Biochemist: The target is a YqcC family protein from Teredinibacter turnerae: MTDKNTQIASLLMDIEYELRTLGVWSSTPPTPEQLASTQPFCIDTMTFVEWTQFVFIPKMLFIVKNAAPLPEKCGVAPMAEEYFRGQQRDITGLLSTMNKLDEVLSAT

The starting nanobody, numbered sequentially along its chain, is: DVQLQESGGGLVQAGGSLRLSCAASGSSFRPFIMGWWRQAPGKEREFVARIIGGVDILLADSVKGRFTISIDSAENTLALQMNRLKPEDTAVYYCFAVRGKKYWGQGTQVTVSS

The predicted pose of the binder on its target:
Amino acid sequence: MTDKNTQIASLLMDIEYELRTLGVWSSTPPTPEQLASTQPFCIDTMTFVEWTQFVFIPKMLFIVKNAAPLPEKCGVAPMAEEYFRGQQRDITGLLSTMNKLDEVLSAT
Amino acid sequence: DVQLQESGGGLVQAGGSLRLSCAASGSSFRPFIMGWWRQAPGKEREFVARIIGGVDILLADSVKGRFTISIDSAENTLALQMNRLKPEDTAVYYCFAVRGKKYWGQGTQVTVSS
Repeated sequence: MTDKNTQIASLLMDIEYELRTLGVWSSTPPTPEQLASTQPFCIDTMTFVEWTQFVFIPKMLFIVKNAAPLPEKCGVAPMAEEYFRGQQRDITGLLSTMNKLDEVLSAT
Repeated sequence: DVQLQESGGGLVQAGGSLRLSCAASGSSFRPFIMGWWRQAPGKEREFVARIIGGVDILLADSVKGRFTISIDSAENTLALQMNRLKPEDTAVYYCFAVRGKKYWGQGTQVTVSS
């Protein structure tokens, strides 16, 4: 396990914490039909926060745990920023954490 | 890399209309999020509109009912239809796109005279 993978795992846990604090962590998982989406971020079948919780975090934890190749690009912070734009929520913590994750994954 | 080119700016009287366009170019570039920000002289850059996945549209309150955002996925071009323009809409309008990070165009000037 590299220092990078340890850092990524910690950031993923922080993202879960931030989503729970925002009150958007769901107990209802998506259906298999929703998970079969071919669109980026599953935009046609679930919300960005559902995608983060049920698709992104589990996939990234699997990658880190199995030392599989990390993705070169992520883009979750810009997506969160645009998804939450105009909502009355303080997402400063979520954005800070997601920006750091995007930076770690974009490093050469 | 990614290049964004705005067009359609100009001078128009209050109450008039303009249509801005933004073409995204670059090999294999297909942005998922696109939109518009604007910056008036002496002010900070202000959000105008964005579209996610071609379907999720958000407009700033100051432009709702007057501006419409759309994307032509076949030509990979973004449009902003601006109706009932006011002097307060005078600004440089910047196209932006997201694919991993944000990309910005060079801006196009819109000037609304009273």

Structural biologist: All structures and outcomes here come from computation, with no laboratory measurement behind them.

Biochemist: What happens to binding with the nanobody replacements F32Y+F96W?

Structural biologist: Predicted binding decreases, so the starting design remains the running best. In CDR1, F32 rests against target P40, F41, I43 and M79, whereas tyrosine keeps only F41. In CDR3, tryptophan meets target E82 as phenylalanine does, but binder K102 loses its salt bridge to E82. Both side chains grow, and either may fit poorly.

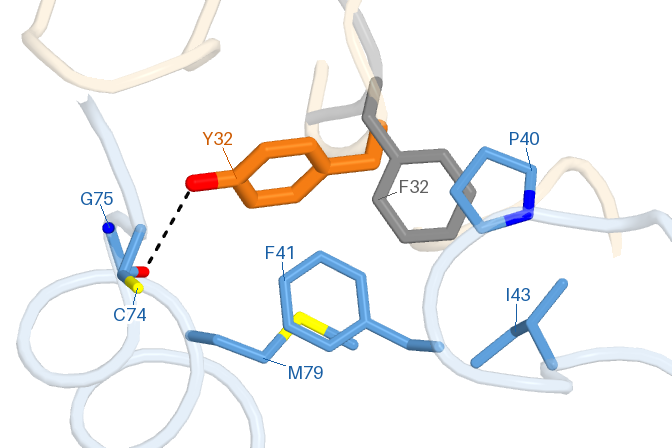
F32Y near target P40, F41, I43 and M79, with the old side chain gray, the new one orange and target residues blue. Each close-up shows one of several predicted models, with close polar atoms joined by dashes; the text follows the consensus of the predictions, so the two can differ.

Biochemist: Should P31N+F32V bind worse than the running best?

Structural biologist: No, it is predicted to bind better and becomes the running best. Proline 31 has no steady contact, while asparagine hydrogen-bonds to target Q39. Valine gives up the broad packing of F32 and just grazes target I43, which binder I52 now packs against. The aromatic ring seems dispensable, though either replacement could supply the gain.

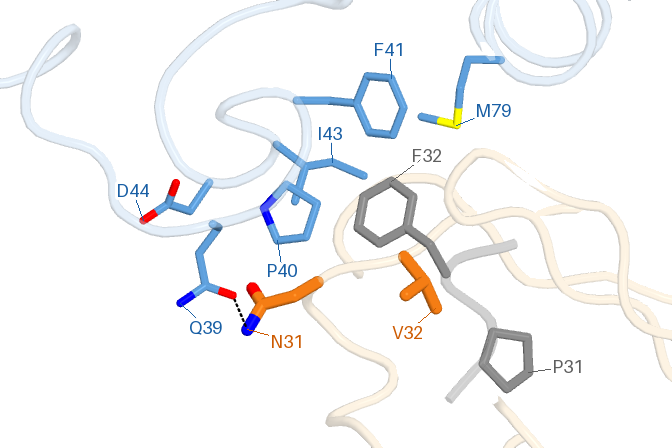
P31N+F32V near target Q39, P40, F41, I43 and M79.

Biochemist: Does F96R leave binding unchanged?

Structural biologist: Yes, it is essentially unchanged in the prediction, and F96 stays. Arginine trades packing on target E82 for a salt bridge, but also brings positive charge close to target R85. Attraction and repulsion may cancel.

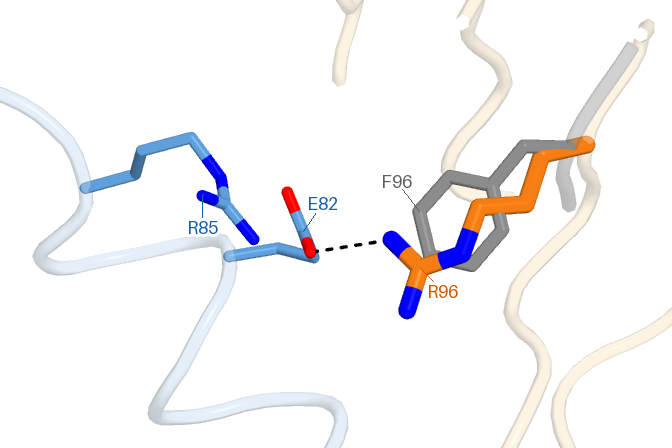
F96R with target E82 and R85.

Biochemist: Characterise the binding outcome of I33V+R50S.

Structural biologist: Predicted binding is greatly impaired, and the candidate has no reliable placement on the target. In the running best, I33 in CDR1 lies against target M79 and E82, and R50 in CDR2 hydrogen-bonds to the E82 backbone. Shorter side chains may fail to reach, but I cannot apportion the loss.

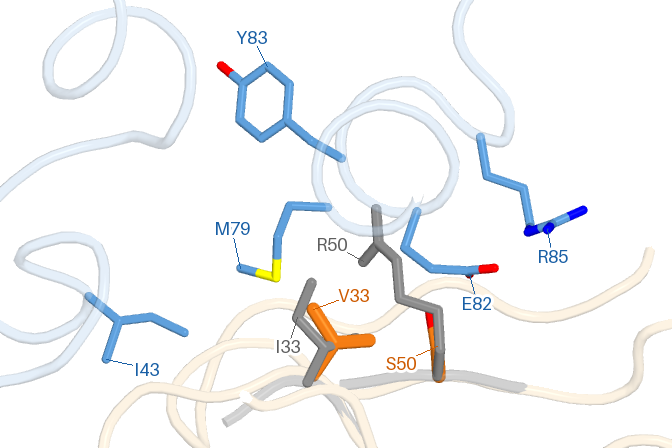
I33V+R50S laid onto the earlier pose, near target M79, E82 and Y83.

Biochemist: What if we introduce G53P+G100L?

Structural biologist: Computed binding falls sharply, with no dependable pose. G53 in CDR2 lightly touches target I43, while G100 in CDR3 skims target F41, C74, G75, P78 and M79. Glycine permits close approach and unusual backbone angles, which rigid proline or bulky leucine could prevent.

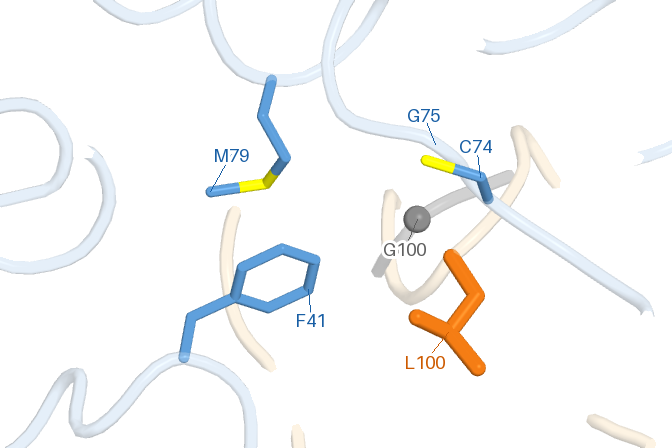
G100L near target F41, C74, G75 and M79.

Biochemist: Would you expect I52S+R99K to bind worse?

Structural biologist: Yes, the prediction is far worse, and the complex is uncertain. I52 in CDR2 sits against target I43 and Y83, and R99 in CDR3 against target P40. Lysine keeps the charge, whereas serine removes hydrophobic surface. I suspect the serine, but the pair does not isolate it.

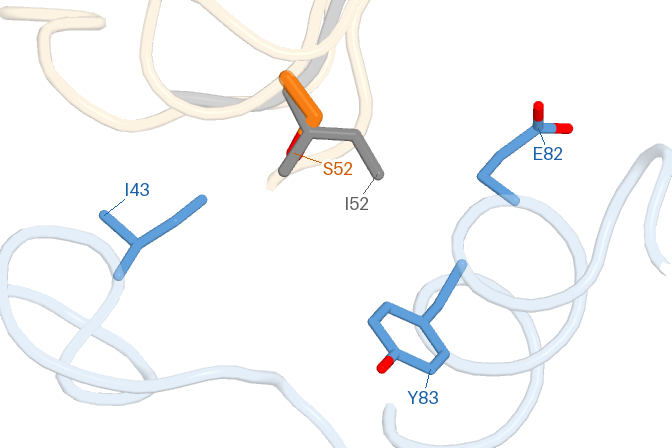
I52S laid onto the earlier pose, near target I43, E82 and Y83.

Biochemist: Does binding stay the same with L58Y+R99N?

Structural biologist: No, predicted binding goes up, and both replacements are carried forward. In CDR2, L58 contacts target R85, and tyrosine extends that contact to G86. Aromatic rings generally pair well with arginine. Asparagine 99 keeps the contact with target P40 while shedding a charge, so it may contribute too.

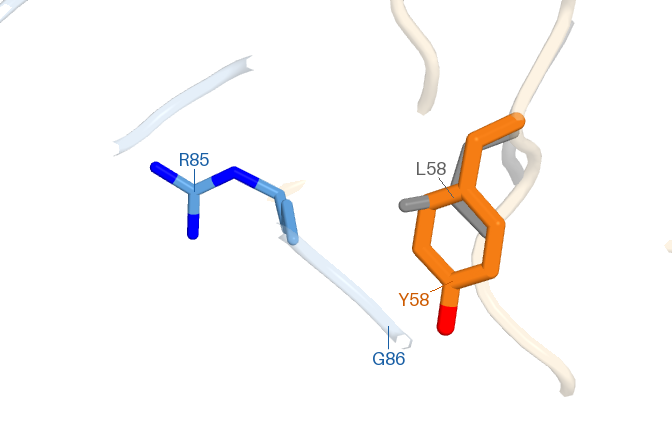
L58Y with target R85 and G86.

Biochemist: How would you describe the outcome of V32I+K101R?

Structural biologist: Modelled binding is about unchanged, so neither is kept. Isoleucine brushes target I43 just as valine does, and arginine in CDR3 leaves a positive charge near target K73, as lysine does. Binder R50 loses a hydrogen bond to the target Y83 backbone and V98 loses contact with target M79, at no evident net cost.

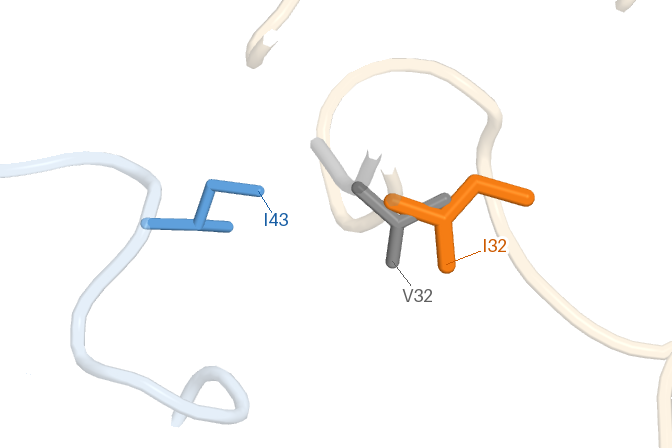
V32I beside target I43.

Biochemist: What does N31F+V55R do to binding?

Structural biologist: Predicted binding increases, making this the running best. N31 by now only grazes target Q39 and I43, and phenylalanine finds no steady partner. In CDR2, V55 has no stable contact, but arginine hydrogen-bonds to the target I43 backbone. That bond could contribute, although the replacements come together, and binder V98 and N99 lose their packing on target M79 and P40, respectively.

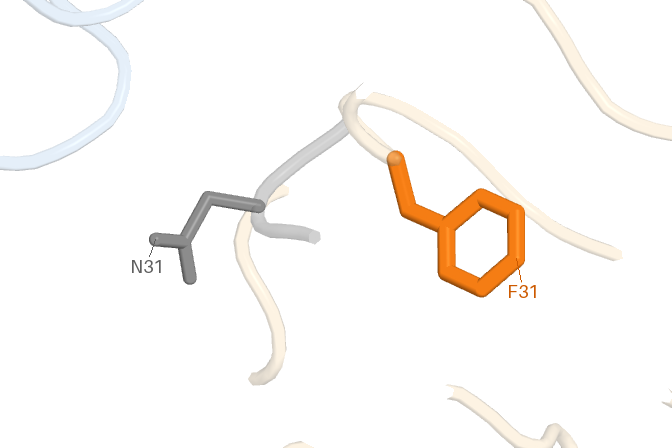
N31F with the old binder laid onto the new pose and no target residue close enough to draw.

Biochemist: Should I52V+G53T bind less well than that?

Structural biologist: Yes, it is predicted to be worse. Valine retains target I43 but loses Y83, while threonine packs on I43 more fully than glycine does. Binder V98 and N99 also regain their packing. Those additions apparently do not make up for a shorter residue 52, a less flexible residue 53, or both.

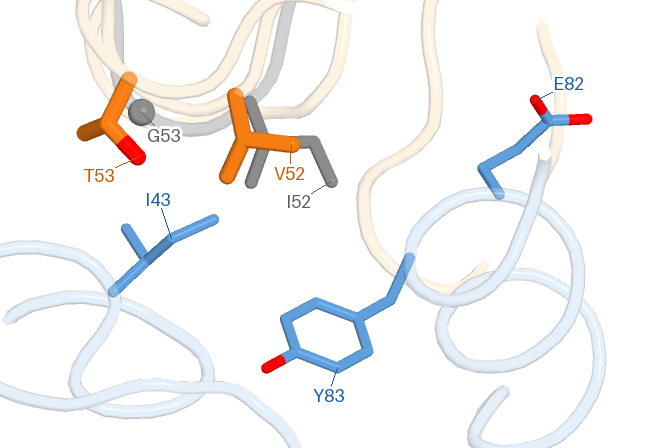
I52V+G53T near target I43, E82 and Y83.

Biochemist: Does F96W alone leave binding unchanged?

Structural biologist: No, computed binding goes down. Both rings lie against target E82, and binder N99 even picks up target P40, so the contacts do not explain the loss. Since flexible arginine is tolerated here, the wide, rigid indole may simply be awkward to accommodate.

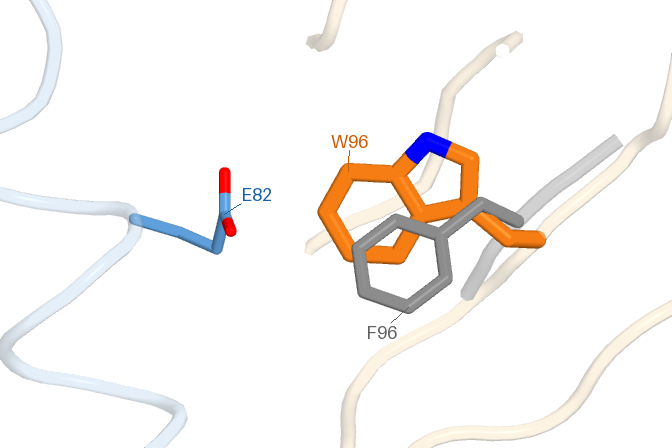
F96W beside target E82.

Biochemist: Characterise the effect of R30L.

Structural biologist: Predicted binding improves, and L30 joins the running best. Arginine at this CDR1 position packs against target P40, whereas leucine only brushes target Q39 and I43. This single replacement earns the credit, but its contacts offer no clear reason. Perhaps an uncharged side chain suits this largely nonpolar loop.

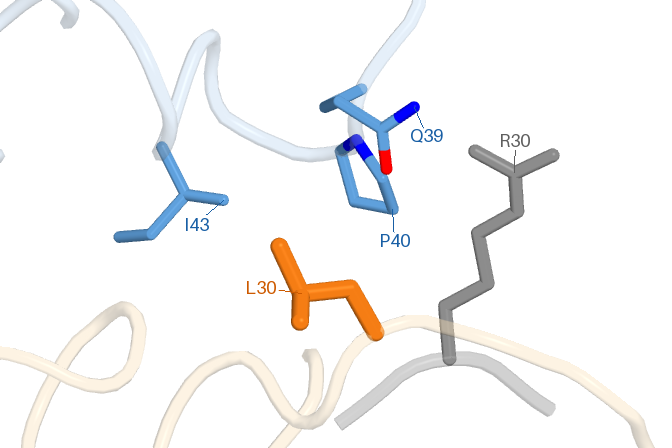
R30L near target Q39, P40 and I43.

Biochemist: What happens with I52T+G100R?

Structural biologist: Predicted binding decreases greatly. Threonine keeps target I43 but loses Y83. Arginine exchanges glycine's light contacts with target F41, G75, P78 and M79 for a hydrogen bond to the target K73 backbone. Binder V32 gains target F41, but R50 loses its bond to the target E82 backbone. A new bond at the edge seems poor compensation for disturbing the central fit.

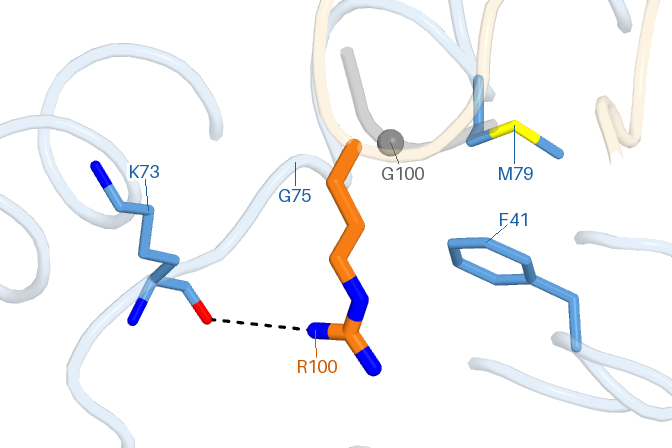
G100R near target F41, K73, G75 and M79.

Biochemist: Should G53A+N99T bind worse than the running best?

Structural biologist: Yes, worse in the prediction. Alanine grazes target I43 as glycine does, and threonine keeps asparagine's light contacts with target P40, F41 and M79. The visible loss is at binder V32, which in the running best now packs on target P40 and M79. The replacements may act indirectly, through the shape of the loops.

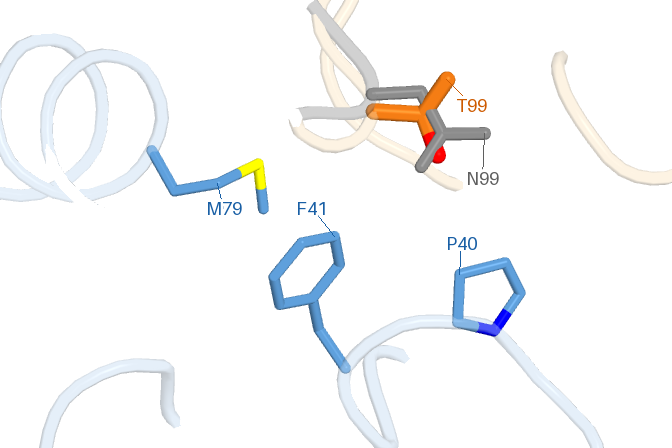
N99T near target P40, F41 and M79.

Biochemist: Is binding unaffected by I52L+G53L?

Structural biologist: No, modelled binding drops steeply. Leucine 52 loses target I43 and scarcely reaches Y83, while leucine 53 settles against I43. Leucine and isoleucine are equally large and similarly hydrophobic, so branching at 52 may matter, or the added bulk at 53 may push the loop aside.

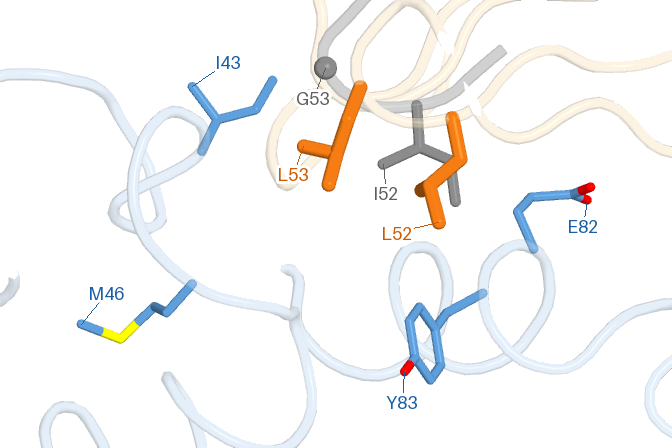
I52L+G53L near target I43, M46, E82 and Y83.

Biochemist: Describe the binding outcome of Y58F+F96I.

Structural biologist: Predicted binding is about the same, and the running best stands. Phenylalanine 58 preserves the packing on target R85 and G86, suggesting that the tyrosine hydroxyl is dispensable. Isoleucine 96 loses target E82, so that contact may count for little, unless the two effects offset each other.

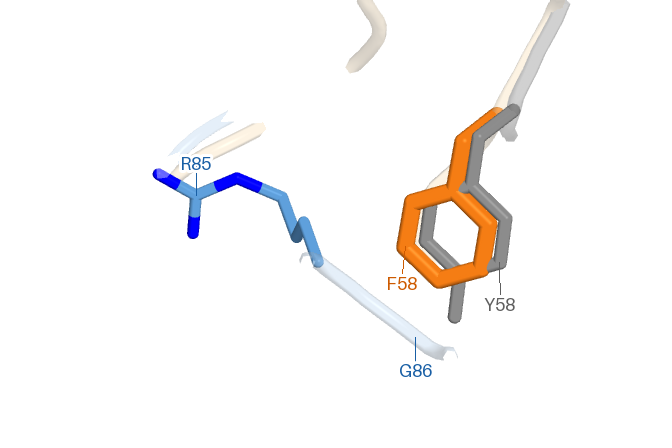
Y58F with target R85 and G86.

Biochemist: What becomes of binding with N99V+G100I?

Structural biologist: It is predicted to decrease sharply, and no convincing arrangement emerges. N99 and G100 both skim target F41 and M79. Two adjacent side chains branched close to the backbone could stiffen CDR3 and crowd that surface.

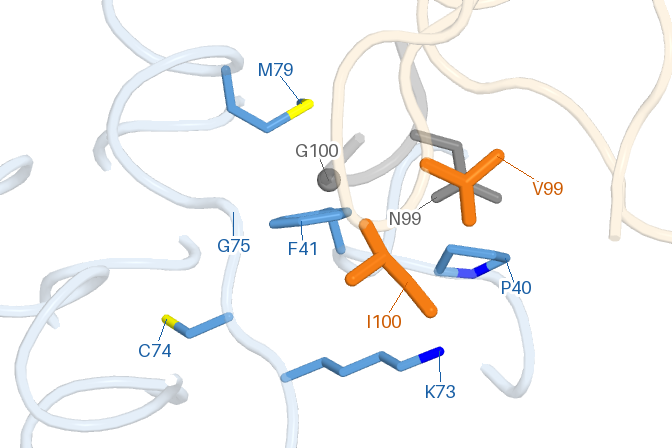
N99V+G100I near target P40, F41, G75 and M79.

Biochemist: Is G100A+K102S likely to bind worse?

Structural biologist: Yes, far worse by prediction, and the nanobody shifts on the target. Alanine packs on target K73 instead of the patch that glycine skims. K102 in CDR3 lies along target P78 and forms a salt bridge with E81, and serine does neither. Either the added methyl group or the lost lysine could unseat the loop.

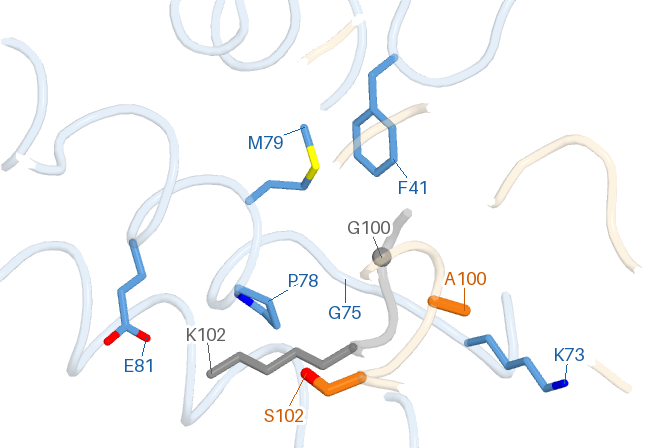
G100A+K102S near target K73, P78, M79 and E81.

Biochemist: Does I33Q leave binding as it is?

Structural biologist: No, predicted binding goes down greatly, with no trustworthy pose. Isoleucine packs against target M79 and E82, and a polar amide probably cannot substitute for that compact hydrocarbon. With nothing else changed, this is direct evidence that the prediction is sensitive to position 33.

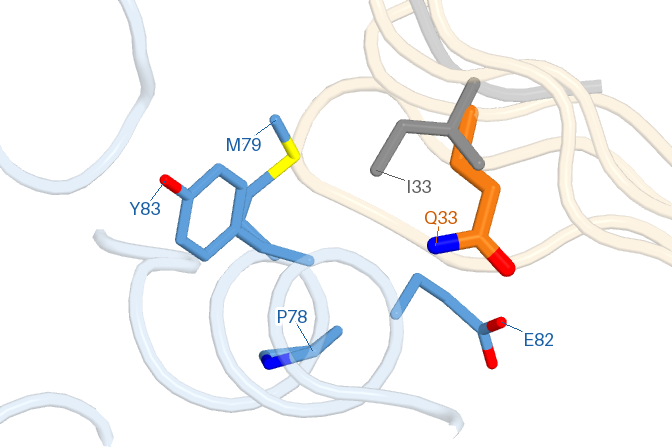
I33Q laid onto the earlier pose, near target P78, M79, E82 and Y83.

Biochemist: Which design is best overall?

Structural biologist: The one carrying R30L+P31F+F32V+V55R+L58Y+R99N. It has a confidently modelled interface and is predicted to bind far better than the start: DVQLQESGGGLVQAGGSLRLSCAASGSSFLFVIMGWWRQAPGKEREFVARIIGGRDIYLADSVKGRFTISIDSAENTLALQMNRLKPEDTAVYYCFAVNGKKYWGQGTQVTVSS

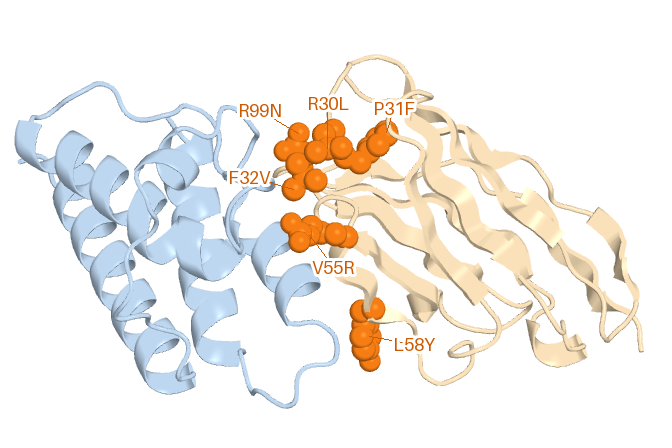
The final complex, with the target pale blue, the binder pale orange and side chains that differ from the start as orange spheres.

Biochemist: What does this target want from a binder?

Structural biologist: The predictions favor close hydrophobic packing across the target's P78 to Y83 helical stretch and the loop bearing P40 and I43. Binder I33 covers target M79 and E82, I52 meets I43 and Y83, V32 fits against P40, I43 and M79, and V98 rests on P78. Target R85 is met by aromatic rings from framework W37 and F47 and from position 58, where tyrosine or phenylalanine serves.

Long, basic side chains supply the polar contacts, with binder R50 bonding to the target E82 backbone and K102 pairing with target E81. Leucine is favored over arginine at binder position 30. R55 is retained, but its hydrogen bond is not a steady feature of the final model.

The predictions argue against glutamine at 33 and tryptophan at 96. They also favor keeping I52, G53 and G100, since every candidate that alters any of them fares worse, though always with a second replacement present. Preserving the close fit appears to matter more than adding contacts.